# Refining a minibinder against glutamyl-tRNA amidotransferase

The target, glutamyl-tRNA amidotransferase or possibly one domain of it: MTTKSDLEKDIIESMKAKDQLRLNALRFLKNAIQLVEKNDLSELDEDGVQKVVAKQVKDRKESIRMFTEGDRPDLVKKETAELSIIEKYLPPQMTHEDLKAIVEESIATLNASSAQDKGKVIGHVMKQVQGAADGAMVSQIVNQILIN

The starting minibinder, 66 residues long: MDELDEFLAQMFDMMVERALAVAPDFPEEQVRRLAREVMRESPPDSTVHERAVKLARALKRIREQQ

Predicted complex (target, then binder):
């Protein structure tokens, strides 16, 4: 089963259940995928679909932060509900131990030794993990290893 | 109107709503004019939040020039 097929099945189930919030969130995600495919003139493979999902999840988290800082709890509530719905389609996330090993390897490959090297280590790691790890988690682990 | 046209219209309205939430002092019509430019300039994989941030920055620059 692919993420696209799970999404299509869940859209049908949401229509049957008359769950408008869930239906709206899932249709939006499907349309975000389709827009990329239309522009690229090709179907996204499973990895491409999962990257769109990860980007949509990240941006809803950023919207929640923005609306929280702007004192808009009504919009926070709406975004939080939609986030909880679409998070189910995220790819499997790396464990802390898997990510730490990748960070250590990148530090060794780049011969990194100080805080000045942090950005290039993070960049190198982010290319390898391709959406299976959050950039904030990568940055935290890089700090733990490289600076301490 | 096909489903992708409806999606783009939805993204447009959501982007405007988010920009007005953080910059409520701008006339909605002015916000909508700039939003059309943001929609045209944005890559297809950019999200509502990314577009709203771009729009809010454009509004801020206008405020600073006036």
């Amino acid at each position: 089963m692919t993420t696209k097929s799970d999404l299509e099945k869940d859209i049908i189930e949401s229509m049957k259940a008359k769950d408008q919030l869930r239906l709206n969130a899932l249709r939006f995600l499907k349309n975000a995928i389709q827009l990329v495919e239309k522009n690229d003139l090709s179907e996204l493979d499973e990895d491409g679909v999962q990257k769109v999902v990860a980007k949509q999840v990240k941006d809803r988290k950023e919207s929640i932060r923005m609306f929280t800082e702007g004192d808009r709890p009504d919009l926070v509530k709406k975004e939080t509900a939609e986030l909880s719905i679409i998070e189910k389609y995220l790819p499997p996330q790396m464990t802390h131990e898997d990510l730490k090993a990748i960070v250590e390897e990148s530090i060794a490959t780049l011969n990194a030794s100080s805080a000045q090297d942090k950005g290039k280590v993070i960049g190198h790691v982010m290319k390898q993990v391709q959406g299976a790890a959050d950039g904030a988690m990568v940055s935290q682990i890089v700090n733990q290893i490289l600076i301490n | 109107m096909d489903e992708l046209d409806e999606f783009l219209a939805q993204m447009f309205d959501m982007m405007v709503e988010r920009a007005l939430a953080v910059a409520p002092d701008f006339p909605e019509e002015q916000v909508r004019r700039l939003a059309r430019e943001v929609m045209r300039e944005s890559p297809p994989d950019s999200t509502v939040h990314e577009r709203a941030v771009k729009l809010a920055r454009a509004l801020k620059r206008i405020r600073e020039q006036q």

The site was largely helical. The binder's first helix lay against target Phe28, Asn31 and Leu35 and reached to Met66 and Phe67. Its third helix and the preceding loop met a polar stretch that included target Lys55, Asp59 and Ser63.

All structures and binding outcomes here were computed, not measured. Each step mutated the incumbent, the best design so far, and its mutations were carried forward only if predicted binding improved.

## The first helix and the loop

The first step changed glutamate 3 to lysine and glutamine 10 to methionine, both in the first helix, and was predicted to weaken binding. Position 3 lost target Asn31, while position 10 left target Phe28 and only grazed Asn31 and Gln34. The binder also shifted, breaking the salt bridge from its Asp45 to target Lys55.

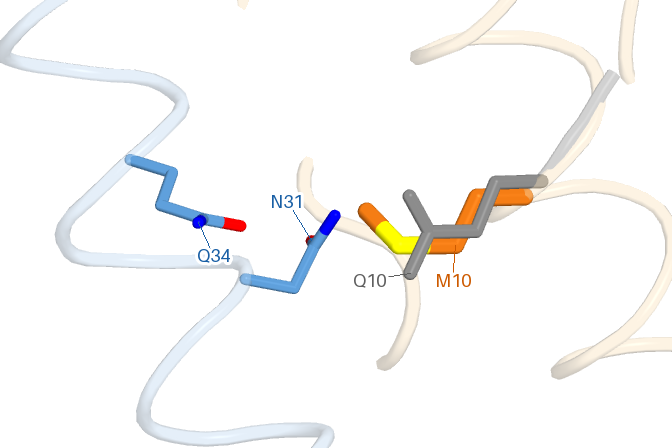
Glutamine 10 to methionine near target Asn31 and Gln34, with the old binder overlaid on the new pose, the old side chain gray, the new orange and target residues blue. These views use one predicted model apiece and draw its polar contacts as dashes; a bond that most other predictions lack is treated as absent in the text.

Changing methionine 15 to glutamine and threonine 47 to serine was predicted to strengthen binding, and both were kept. Position 15 had no lasting target contact either way. In the loop, the smaller serine gave up target Lys55 but retained the hydrogen bond to Asp59. Elsewhere, binder Ala21 gained a backbone hydrogen bond to target Arg72, and binder Val22 reached target Phe67 and Gly70, perhaps outweighing packing lost around Phe28 and Leu35.

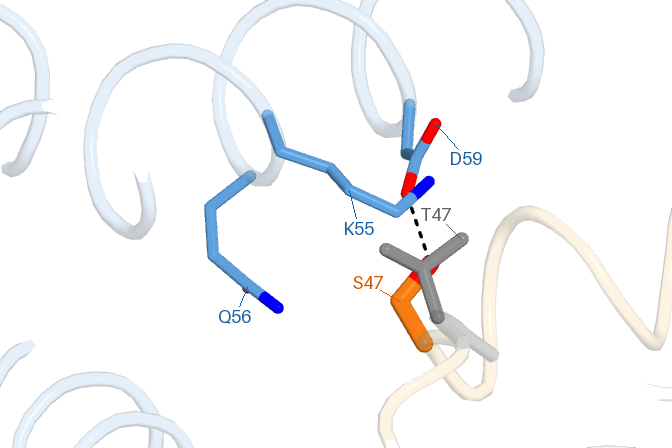
Threonine 47 to serine beside target Lys55, Gln56 and Asp59.

## Across the two contact helices

With arginine 18 changed to histidine and valine 48 to isoleucine, predicted binding weakened sharply. Binder Arg18 had hydrogen-bonded to target Ser63, rested on Phe67 and formed a salt bridge with Glu79, while binder Val48 had touched target Phe28. The mutant could not be placed reliably, leaving the cause unresolved.

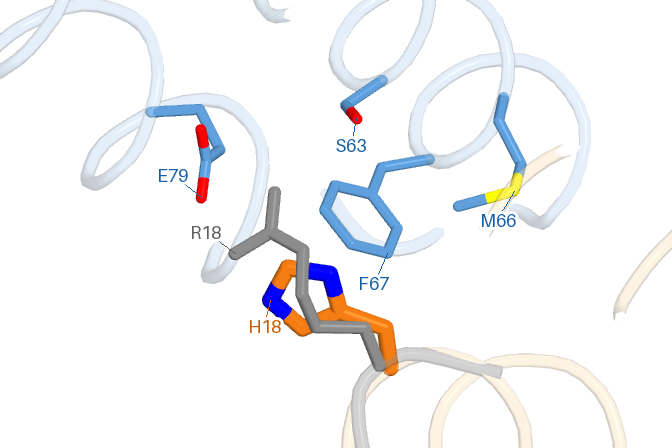
Arginine 18 to histidine with target Ser63, Met66, Phe67 and Glu79.

Leucine 4 to glutamate, paired with alanine 56 to valine, was predicted to weaken binding greatly. Glutamate formed a salt bridge with target Lys38 but lost leucine's packing on Gln34, and valine scarcely reached target Met66, where alanine had fitted. An exposed salt bridge competes with water and may have been poor compensation for lost packing.

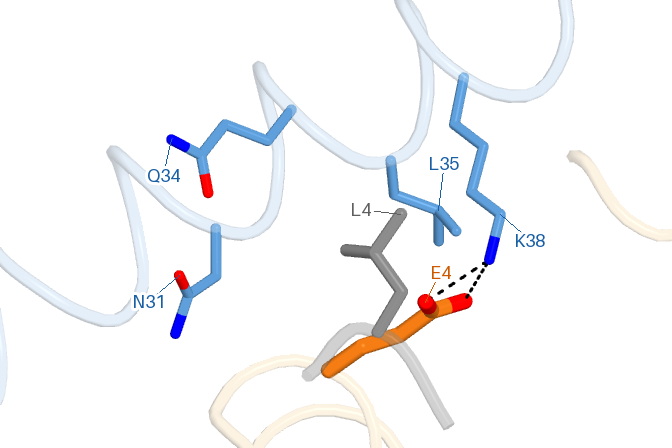
Leucine 4 to glutamate among target Asn31, Gln34, Leu35 and Lys38.

Next came proline 44 to arginine and valine 53 to isoleucine, which weakened modelled binding. In the loop, arginine turned a glancing contact with target Asn39 into a hydrogen bond. Isoleucine kept valine's partners, target Glu62 and Met66, but binder Ala56 lost its contact with Met66. Extra bulk nearby, or a looser loop without proline, could have been responsible.

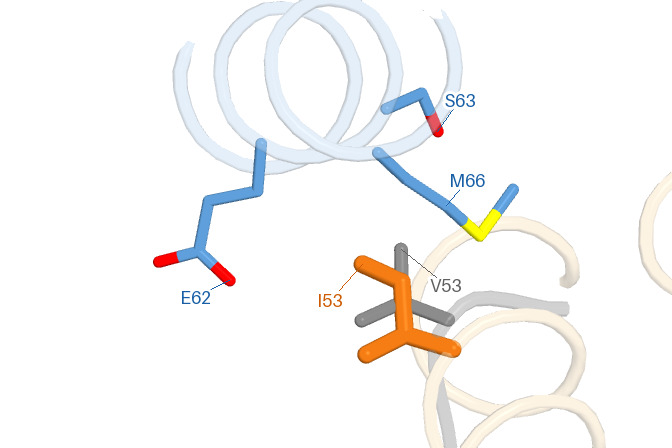
Valine 53 to isoleucine near target Glu62, Ser63 and Met66.

In the third helix, histidine 49 to asparagine and alanine 52 to tryptophan were together predicted to weaken binding. Tryptophan reached target Ser63, Met66 and Phe67, where alanine had only brushed Met66. Asparagine hydrogen-bonded to target Ser63 but lost histidine's bonds to Arg60 and Glu79 and its contact with Phe28. Binder Val22 and Ala56 also left target Met66, suggesting that the large ring displaced existing packing.

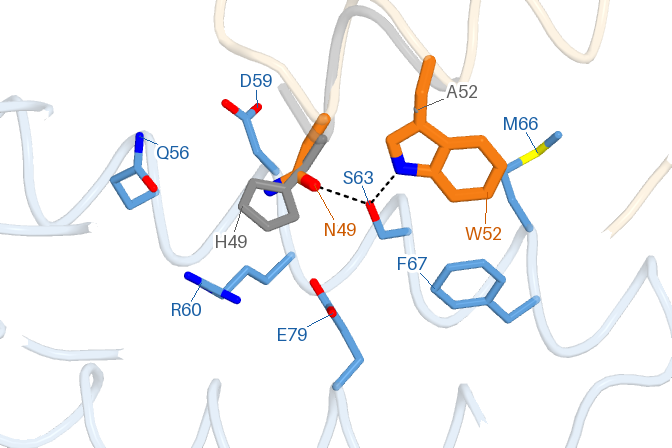
Histidine 49 to asparagine and alanine 52 to tryptophan with target Gln56, Asp59, Arg60, Ser63, Met66, Phe67 and Glu79.

## Around target Phe28

Mutating phenylalanine 7 to tyrosine and methionine 11 to arginine was predicted to weaken binding severely. Binder Phe7 had lain against target Phe28 and Asn31, and binder Met11 had skimmed target Leu35. No dependable pose emerged. A hydroxyl and a charge may have been costly to bury beside this largely hydrophobic patch.

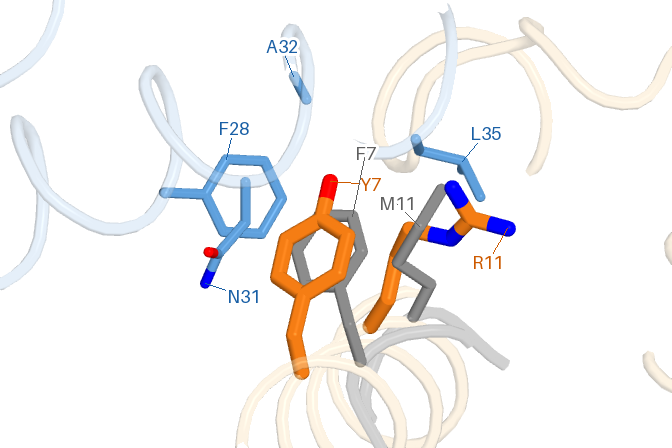
Phenylalanine 7 to tyrosine and methionine 11 to arginine by target Phe28, Asn31, Ala32 and Leu35.

Methionine 14 to valine, made alone, left predicted binding far weaker. Methionine had reached from the first helix to target Phe28, and the mutant's placement was uncertain. Valine is shorter, branched near the backbone and less suited to helices, so either reach or helix stability may have suffered.

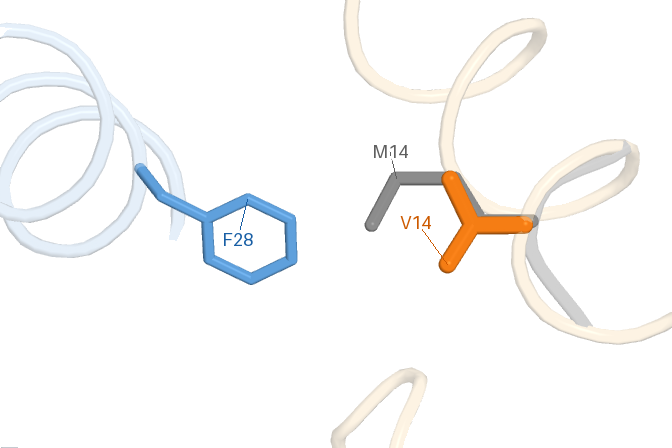
Methionine 14 to valine next to target Phe28.

## The third helix and its surroundings

Alanine 58 to arginine was predicted to strengthen binding and joined the incumbent. Neither side chain made steady contact with the target, so the contacts did not explain the gain. An effect on the binder's fold or overall charge was possible.

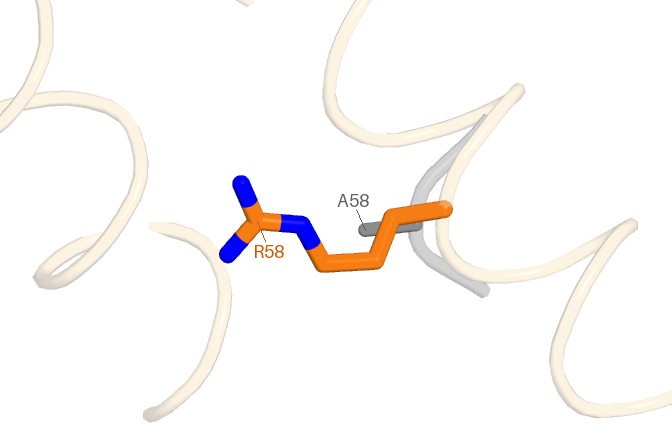
Alanine 58 to arginine, with no target residue close enough to draw.

Valine 48 to methionine with glutamate 50 to leucine left predicted binding about the same, so the incumbent stayed. Methionine preserved the packing on target Phe28. Leucine removed a salt bridge to target Lys55 but replaced a like-charge encounter with target Asp59 by packing, and these effects may have cancelled.

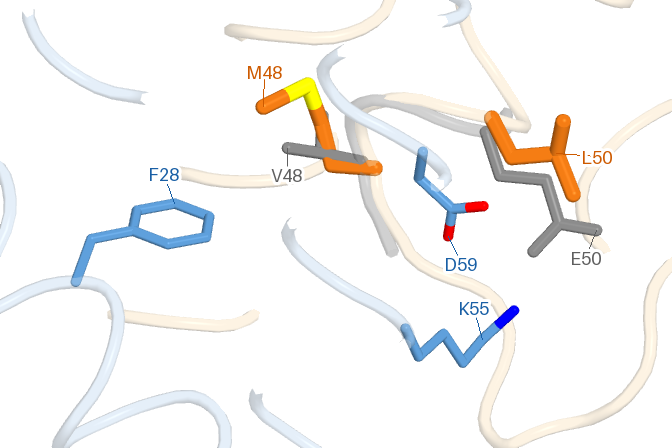
Glutamate 50 to leucine and valine 48 to methionine with target Phe28, Lys55 and Asp59.

On the first helix, phenylalanine 7 to histidine and leucine 8 to phenylalanine brought a large drop in predicted binding. Histidine still touched target Phe28 and Asn31, but position 8 lost target Leu35. Either that loss or the more polar ring at position 7 could have mattered.

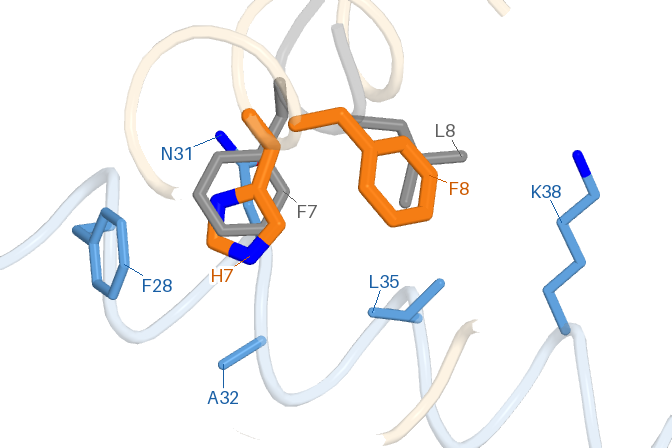
Phenylalanine 7 to histidine and leucine 8 to phenylalanine near target Phe28, Asn31, Ala32, Leu35 and Lys38.

Changing aspartate 45 to threonine and histidine 49 to glutamine strengthened predicted binding, giving a new incumbent. In the loop, threonine settled against target Val36 and Asn39, which aspartate had only grazed. Glutamine kept histidine's packing on target Phe28, Asp59, Arg60 and Ser63 and added a hydrogen bond to Gln56. Being longer than the asparagine tried earlier, it may have spanned this polar patch better, though neither mutation was tested alone.

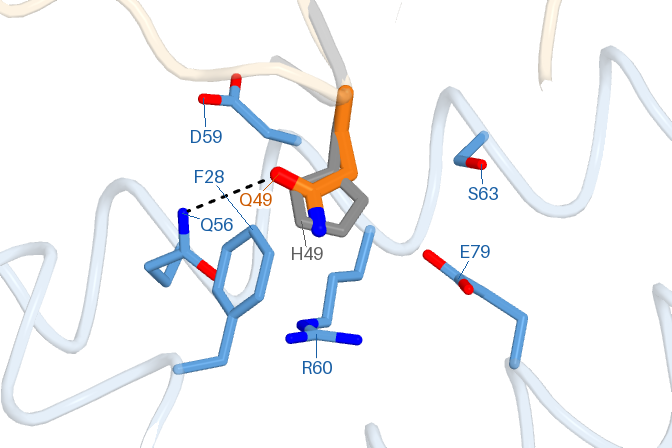
Histidine 49 to glutamine amid target Phe28, Gln56, Asp59, Arg60, Ser63 and Glu79.

Valine 48 to leucine and alanine 56 to glycine were predicted to weaken binding substantially. The two positions lost target Phe28 and Met66 respectively, and binder Gln49 slipped off target Phe28 and Ser63. Since methionine had been tolerated at position 48, size alone seemed an unlikely cause. Leucine's shape or glycine's tendency to loosen helices was more plausible.

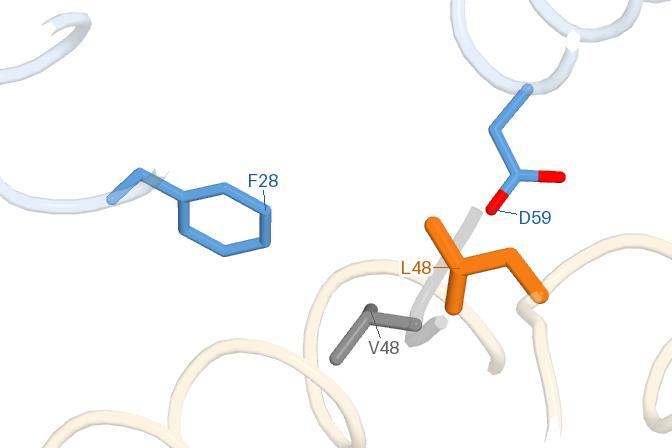
Valine 48 to leucine near target Phe28 and Asp59.

## The first helix and the outer surface

Methionine 11 to glutamine and arginine 18 to aspartate made little difference to predicted binding and were not kept. Position 11 moved from target Leu35 to Phe28. Aspartate still touched target Phe67 but lost arginine's hydrogen bond to Ser63 and salt bridge to Glu79. Those bonds therefore appeared dispensable here, a caution against blaming the earlier histidine result on their loss.

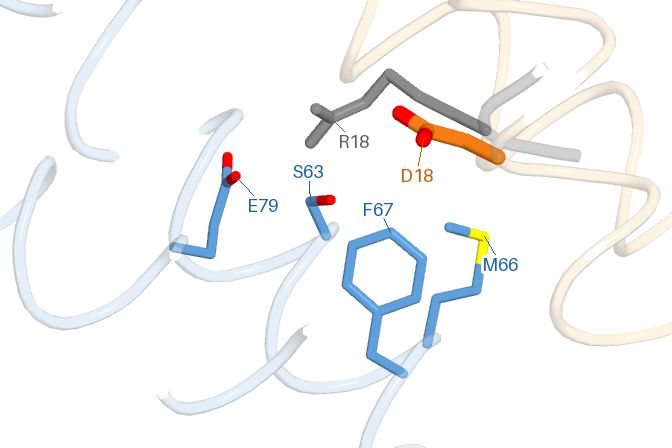
Arginine 18 to aspartate with target Ser63, Met66, Phe67 and Glu79.

Glutamine 30 to glutamate, in the second helix, left modelled binding essentially unchanged and was set aside. Neither residue engaged the target, so the added charge had no evident partner there.

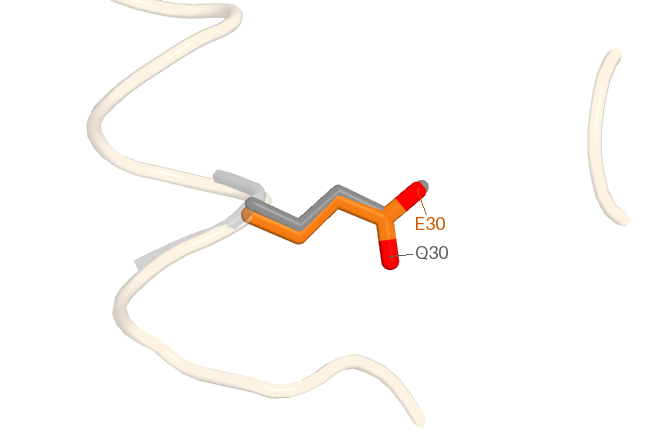
Glutamine 30 to glutamate, with no target residue within drawing range.

After serine 42 was changed to threonine, predicted binding was much as before, and the incumbent stood. This loop position had no steady target contact with or without the extra methyl group.

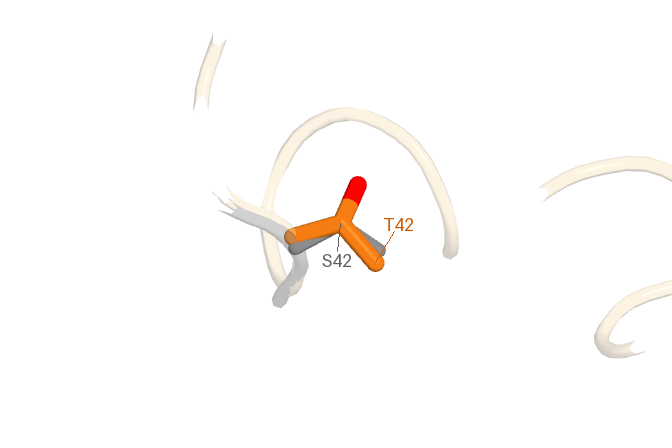
Serine 42 to threonine, with no target residue near enough to show.

Glutamate 6 to arginine and glutamate 64 to alanine had no appreciable effect on predicted binding and were dropped. Both positions, in the first and third helices, stayed off the interface. Making the binder more positive was apparently not enough in itself.

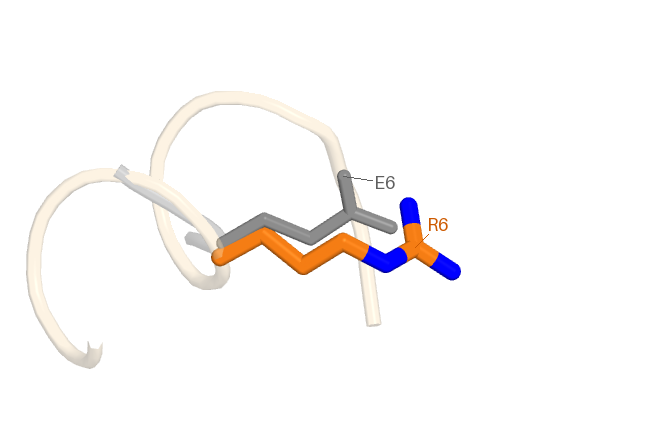
Glutamate 6 to arginine, with no target residue close enough to appear.

## The whole interface

The best design combined methionine 15 to glutamine, aspartate 45 to threonine, threonine 47 to serine, histidine 49 to glutamine and alanine 58 to arginine. It was predicted to bind far more strongly than the start, with a confidently modelled interface.

Its sequence: MDELDEFLAQMFDMQVERALAVAPDFPEEQVRRLAREVMRESPPTSSVQERAVKLARRLKRIREQQ

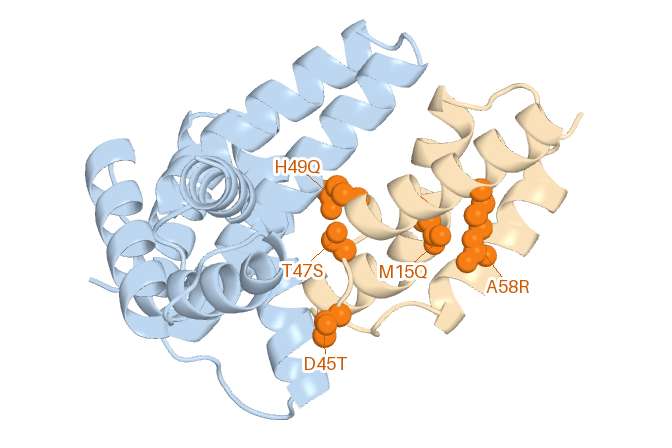
The final complex, with the target pale blue, the binder pale orange and side chains that differ from the start as orange spheres.

The predictions favored two hydrophobic patches with a polar region between them. Around target Phe28 and Leu35, they favored nonpolar side chains at binder Leu4, Phe7, Leu8 and Val48, with methionine tolerated at 48. Binder Met14 was strongly preferred to valine, although it was not among the final contacts. Around target Met66, compact residues fitted: binder Val22, Val53 and Ala56.

For the polar contacts, the favored binder offered Thr45 to target Val36 and Asn39, a small hydroxyl at Ser47 to target Asp59, and a long neutral amide at Gln49 to target Gln56. Binder Glu3, Asp5, Glu50 and Arg57 formed salt bridges with target Arg27, Lys38, Lys55 and Glu62 respectively, while binder Arg58 helped without steady contact.

The predictions disfavored designs with added polarity at binder positions 4 and 7, bulky rings at 8 and 52, or valine or glycine at 56, though each of these came paired with another mutation. New hydrogen bonds or salt bridges often failed to improve predicted binding when existing packing was lost.